The target was an SMI1/KNR4 family protein.

Target sequence: MSFITNLLNTYQFPSRDVDALGNFISRDGFVILEQEEFESMMSFFSEYPDDFSELLPIMMDNNSNYICVYHAGKHQYQVALLNHDEMDLSPVFSSIYELIAVIQRHPECYDIEDILSNM

Starting minibinder: MDEKEREFREFLEILKEIQDREDQGDLIERIYEAYHNVKEFLEEISDEELADFYRFVKGVMEENREISAILFAILYLIRKVRKERRKRR

Predicted complex (target, then binder):
Amino acid sequence: MSFITNLLNTYQFPSRDVDALGNFISRDGFVILEQEEFESMMSFFSEYPDDFSELLPIMMDNNSNYICVYHAGKHQYQVALLNHDEMDLSPVFSSIYELIAVIQRHPECYDIEDILSNM
Amino acid sequence: MDEKEREFREFLEILKEIQDREDQGDLIERIYEAYHNVKEFLEEISDEELADFYRFVKGVMEENREISAILFAILYLIRKVRKERRKRR
């Protein structure tokens, strides 16, 4: 079980979400974060808690954008797409399960803008 | 002013070194130190210079995935500076 999957269990994410991410194999375009990269992003998040205290980064795309999930608050368990060009923290997917389903349905997509264009 | 411009140029040189190196542990420490120095500089430069720096940082980011988080943080800081300037107009 990966670092990120164990982390989601610690935050008591629904088992459907943990299973979906745990069965997902990182691919060109969407890579599950390893512990070191996760910790680097959390260091950044900790400096701006008003924006990021409820978010966990879980994946990176081919353009250094991050896919994040809310672990708390009014958007708990929902997914946000953190674009380095445009920081909109509004959730885009209702769950990690739905995120993974879209990524797997669209093997032609390599970044978050591709995903958004196919929604 | 001249010291802040020097610090900004040092930051750019550090980013260029990162593109050329395999061992980046020492360079990552230098980037964090430079990041804090750059914060004050970004608040003082023109909107055009901010846009130029933003494009430069994005270019470095695309070539240096291993330091993606700190570069993402710098892009976020630039956007906050731009946002604050728009609120004061």

All structures and effects on binding were predicted by computation, and none was measured experimentally.

## Design 1: Ala34

With isoleucine in place of Ala34, in the binder's second helix, the design scored above the starting sequence and became the parent for the next substitution. Neither side chain made steady contact with the target, so the benefit was probably indirect. Elsewhere, binder Lys39 gained a salt bridge to target Glu47, and the backbone of binder Met61 a hydrogen bond to target Ser64.

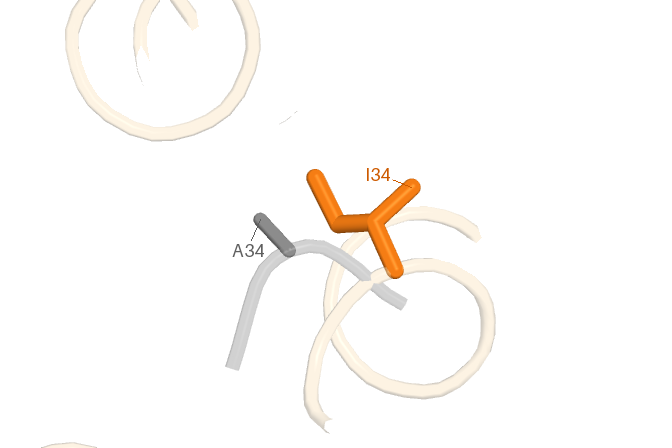
Isoleucine (orange) in place of binder Ala34 (gray), with no target residue (otherwise blue) near enough to draw. Each close-up shows one of several predicted models, with close polar atoms joined by dashes; the text counts only contacts that most of the models share.

## Design 2: Leu77

Isoleucine in place of Leu77, in the fourth helix, scored far above the parent and was carried forward. Leucine had only grazed target Tyr48, whereas its isomer packed against it. Moving the branch nearer the backbone apparently improved the fit to this aromatic residue. Binder Phe72 also picked up contact with target Met41.

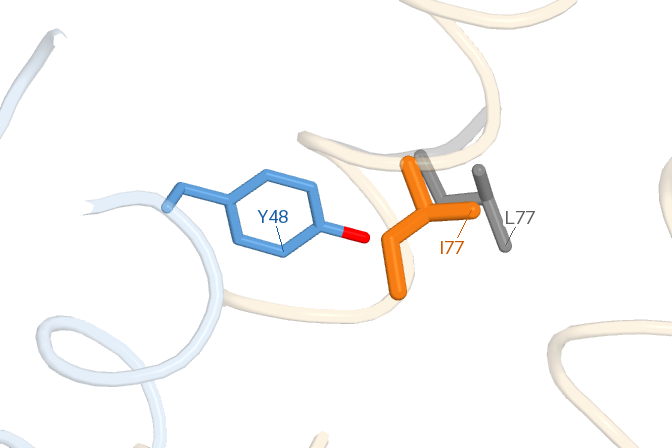
Isoleucine in place of binder Leu77, with target Tyr48.

## Design 3: Tyr54

In the third helix, isoleucine in place of Tyr54 scored far below the parent. The tyrosine had hydrogen-bonded to target Asp85, while the shorter, nonpolar isoleucine found no lasting partner. New contacts elsewhere evidently did not compensate.

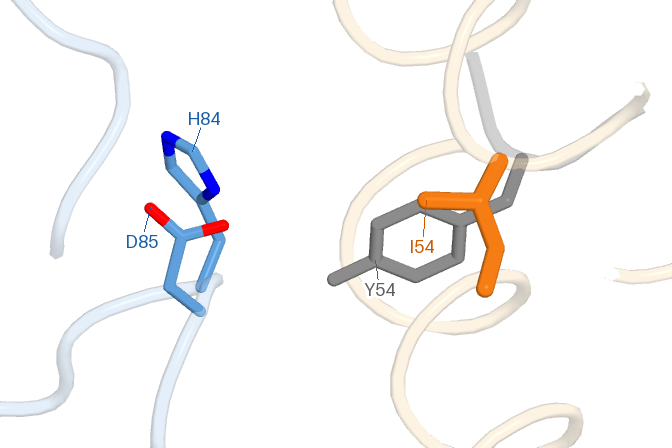
Isoleucine in place of binder Tyr54, with target His84 and Asp85.

## Design 4: Leu75

The design with isoleucine in place of Leu75, in the fourth helix, scored below the parent. Leucine had rested against target His84, but isoleucine only brushed it and target Met87. Binder Arg79 also moved its hydrogen bond from the target backbone at His84 to that at Asp85. The exchange that had improved packing at position 77 seemed to loosen it here.

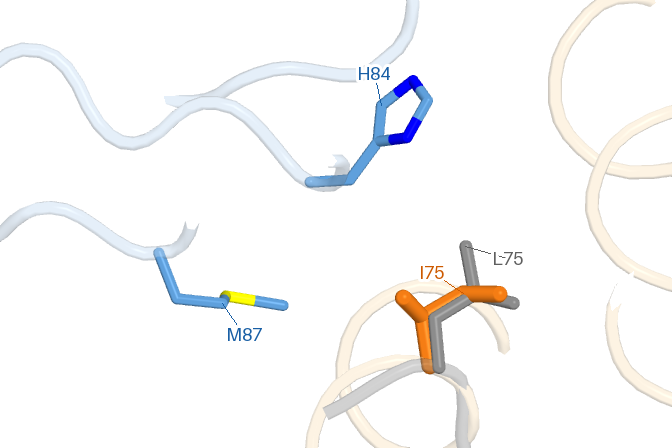
Isoleucine in place of binder Leu75, with target His84 and Met87.

## Design 5: Tyr32

Leucine in place of Tyr32, in the second helix, left the design far below the parent. A hydrogen bond to target Ser40 disappeared, and leucine formed no steady contact of its own. The position appeared to need tyrosine's reach or polarity.

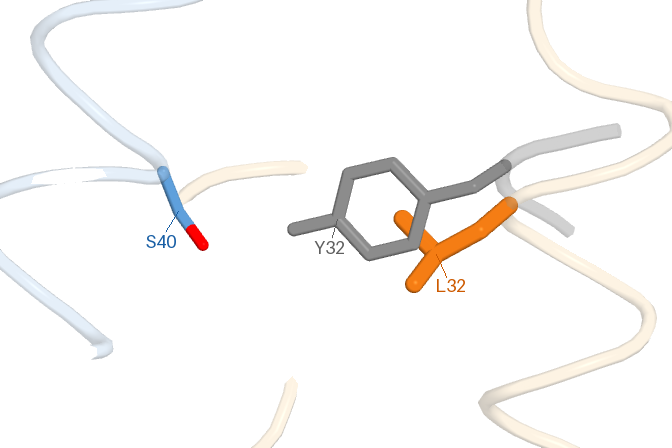
Leucine in place of binder Tyr32, with target Ser40.

## Design 6: Phe72

With proline in place of Phe72, the design scored far below the parent, and no reliable complex was predicted. Phenylalanine had nestled among target Met41, Phe44, Tyr66, Leu82, Asn83, His84 and Met87. Proline probably left this largely hydrophobic pocket unfilled and, lacking an amide hydrogen, may also have distorted the fourth helix.

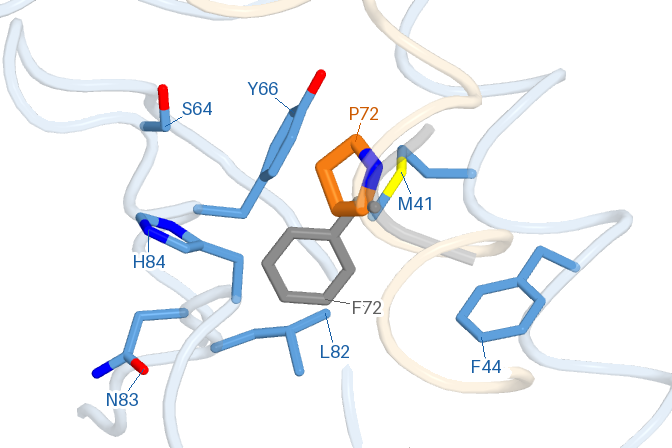
Proline in place of binder Phe72, with target residues including Met41, Phe44, Tyr66 and His84.

## Design 7: Tyr35

Histidine in place of Tyr35, in the second helix, scored about level with the parent and was not kept. Tyrosine had only skimmed target Glu47, so little was presumably lost when histidine made no steady contact. A salt bridge from binder Lys39 to target Glu47 gave way to one from binder Arg65 to target Glu37.

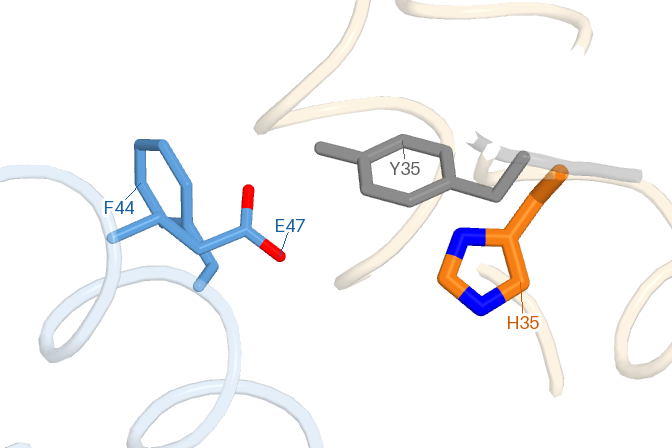
Histidine in place of binder Tyr35, with target Phe44 and Glu47.

## Design 8: Tyr76

Aspartate in place of Tyr76, in the fourth helix, scored far below the parent, and the binder could not be placed with confidence. Tyrosine had packed against target Phe44, Tyr48, Phe52 and Met87 while hydrogen-bonding to target Asp51. A short carboxylate was probably ill suited both to that hydrophobic surface and to its acidic neighbor.

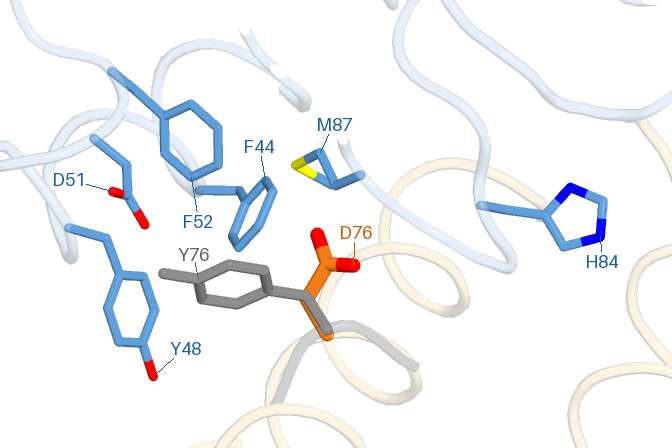
Aspartate in place of binder Tyr76, laid onto the parent's pose, with target Phe44, Tyr48, Asp51, Phe52, His84 and Met87.

## Design 9: Ala73

Glycine in place of Ala73, also in the fourth helix, scored above the parent, and this design succeeded it. Packing against target Phe44 dwindled to a light touch, and binder Tyr32 lost its hydrogen bond to target Ser40. However, binder Gln24 now lay against target Glu36 and hydrogen-bonded to its backbone and to target Glu39. Although glycine usually destabilizes helices, removing the methyl group may have let the binder settle differently.

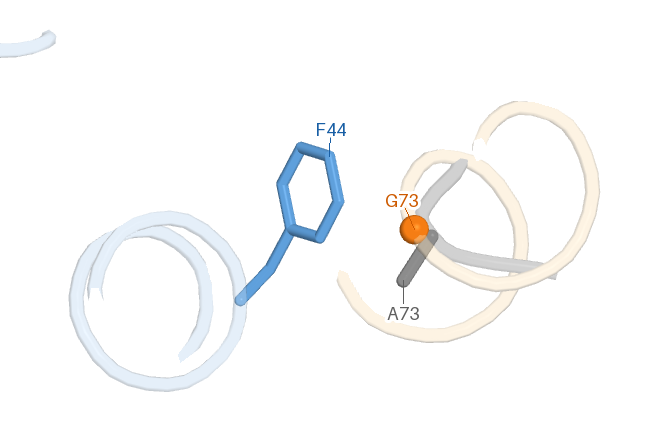
Glycine in place of binder Ala73, with target Phe44.

## Design 10: Tyr54

With arginine in place of Tyr54, the design scored far below the new parent. Tyrosine had hydrogen-bonded to both the backbone and the side chain of target Asp85. Arginine formed a salt bridge instead, and binder Gln24 lost its contacts. Complementary charge apparently could not replace the geometry of tyrosine's bonds.

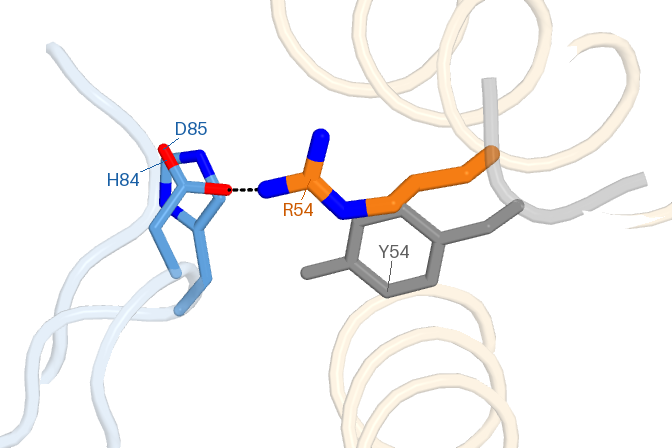
Arginine in place of binder Tyr54, with target His84 and Asp85.

## Design 11: Gln24

Histidine in place of Gln24, in the second helix, scored far below the parent. The hydrogen bonds to target Glu36 and Glu39 vanished, perhaps because the ring could not match the reach of glutamine's flexible amide. Along the same helix, binder Ile28, Ile31 and Tyr32 lost their packing against target Glu39, Ser40 and Ser43, respectively.

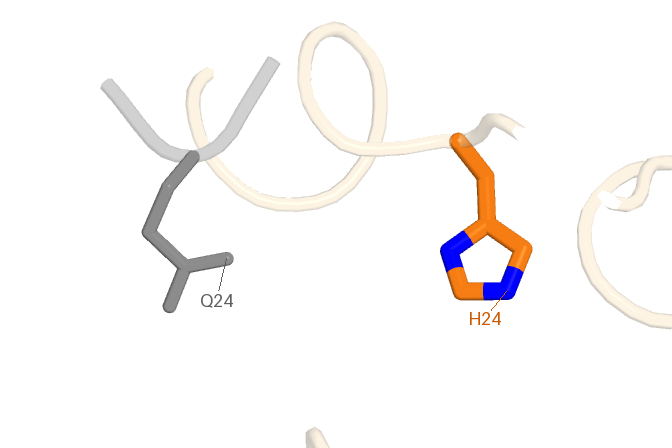
Histidine in place of binder Gln24, with the parent laid onto the new pose and no target residue near enough to draw.

## Design 12: Lys58

Placing asparagine in place of Lys58, in the third helix, took the design far below the parent. Lysine had lain against target Asp85 and formed a salt bridge with it, whereas the shorter, neutral asparagine hydrogen-bonded to target His84. Losing the charge pair probably mattered, although the contacts of binder Gln24 disappeared too.

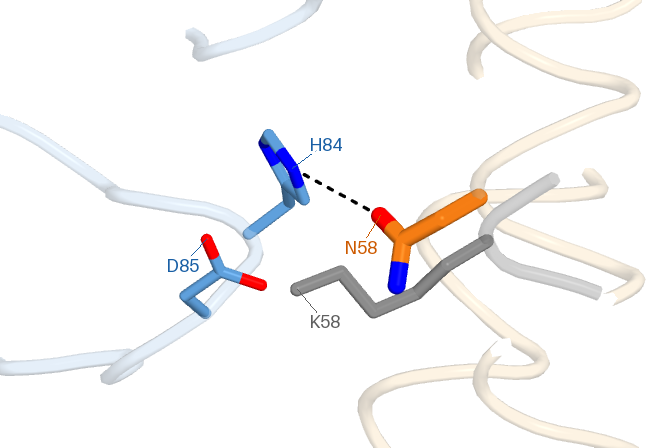
Asparagine in place of binder Lys58, with target His84 and Asp85.

## Design 13: Arg79

Lysine in place of Arg79, in the fourth helix, scored roughly on a par with the parent and was not adopted. It preserved the hydrogen bond to the backbone of target His84 and the packing against target Asp85. It added a bond to the backbone of target Glu86 and contact with that residue and Met87, without evident benefit. Either long cation seemed adequate beside this acidic loop.

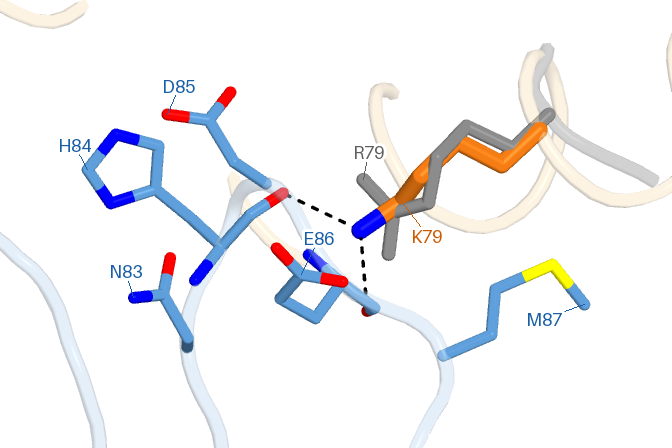
Lysine in place of binder Arg79, with target Asn83 through Met87.

## Design 14: Leu27

The design carrying isoleucine in place of Leu27, in the second helix, scored far below the parent. The loss of leucine's faint contact with target Ser40 hardly explained so large an effect. Binder Gln24 lost its hydrogen bonds and binder Lys39 its salt bridge, suggesting that the altered branching shifted the helix.

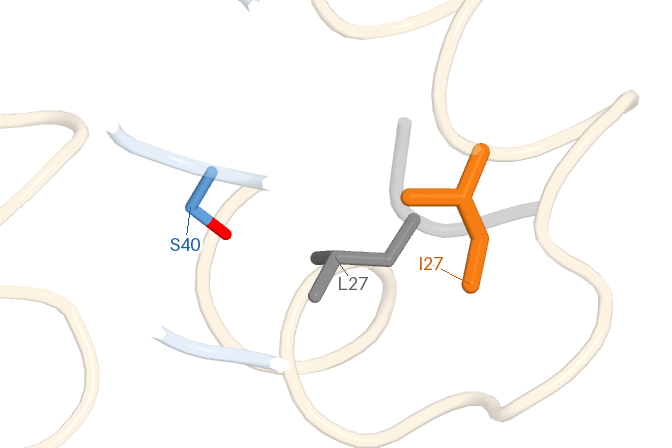
Isoleucine in place of binder Leu27, with target Ser40.

## Design 15: Tyr54

Isoleucine in place of Tyr54, now tested alongside binder Gly73, again scored far below the parent. Both hydrogen bonds to target Asp85 were lost, as were the contacts of binder Gln24. Isoleucine held no steady contact, reinforcing the inference that this site needed a well-placed hydroxyl.

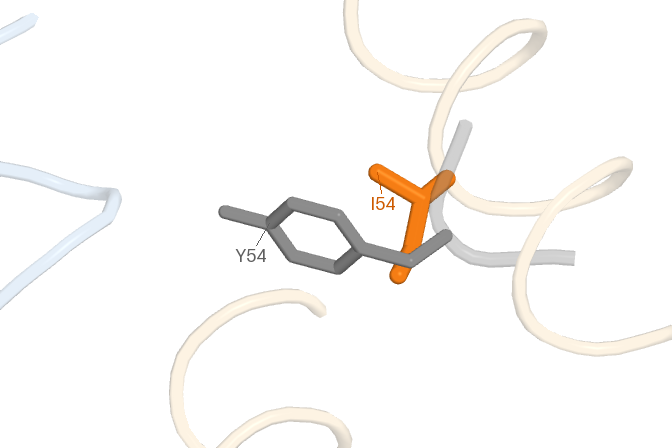
Isoleucine in place of binder Tyr54, with the parent laid onto the new pose and no target residue near enough to draw.

## Design 16: Ala69

With glutamate in place of Ala69, in the fourth helix, the design scored far below the parent. Alanine had fitted against target Ser40 and Met41, its backbone hydrogen-bonded to target Tyr66. Glutamate kept these contacts and added more, but brought its negative charge close to target Glu37, while binder Gln24 disengaged. Repulsion or crowding probably outweighed the gains.

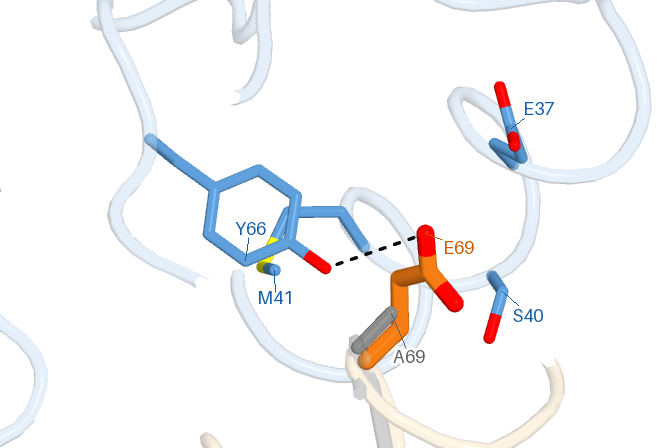
Glutamate in place of binder Ala69, with target Glu37, Ser40, Met41 and Tyr66.

## What the predictions favored

The best overall was design 9, which combined Ile34, Ile77 and Gly73. It scored far above the starting sequence, and its interface was predicted with confidence.

Final sequence: MDEKEREFREFLEILKEIQDREDQGDLIERIYEIYHNVKEFLEEISDEELADFYRFVKGVMEENREISAILFGILYIIRKVRKERRKRR

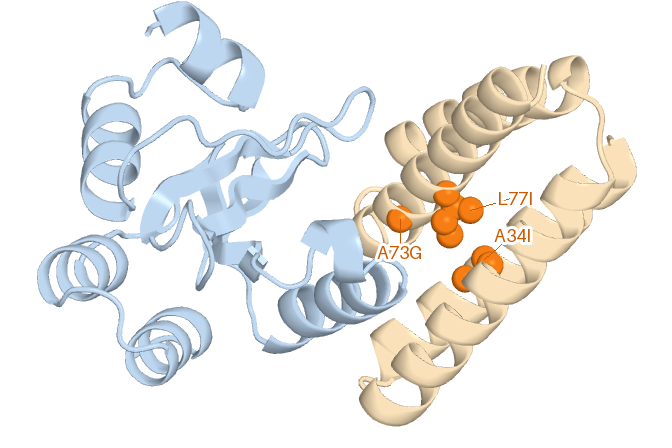
The final complex, with the target pale blue, the binder pale orange and the side chains changed from the start as orange spheres.

The predictions favored an aromatic core on the binder's fourth helix: Phe72 in the target pocket around Met41, Phe44 and Tyr66, and Tyr76 against the target's aromatic cluster and Asp51. Around this core, they preferred small residues at binder positions 69 and 73, leucine at 75 and isoleucine at 77. Isoleucine at 34 helped without steady target contact.

At the target's His84–Asp85 loop, they favored tyrosine at binder position 54, lysine at 58, and arginine or lysine at 79. On the binder's second helix, the preferred residues were Gln24, reaching target Glu36 and Glu39, along with Leu27 and Tyr32, while position 35 tolerated histidine.

The predictions argued against proline or aspartate in the aromatic core, a negative charge beside target Glu37, and shortening the binder's partners for target Asp85. They also cautioned against treating leucine and isoleucine as interchangeable, since the preferred shape depended on the site.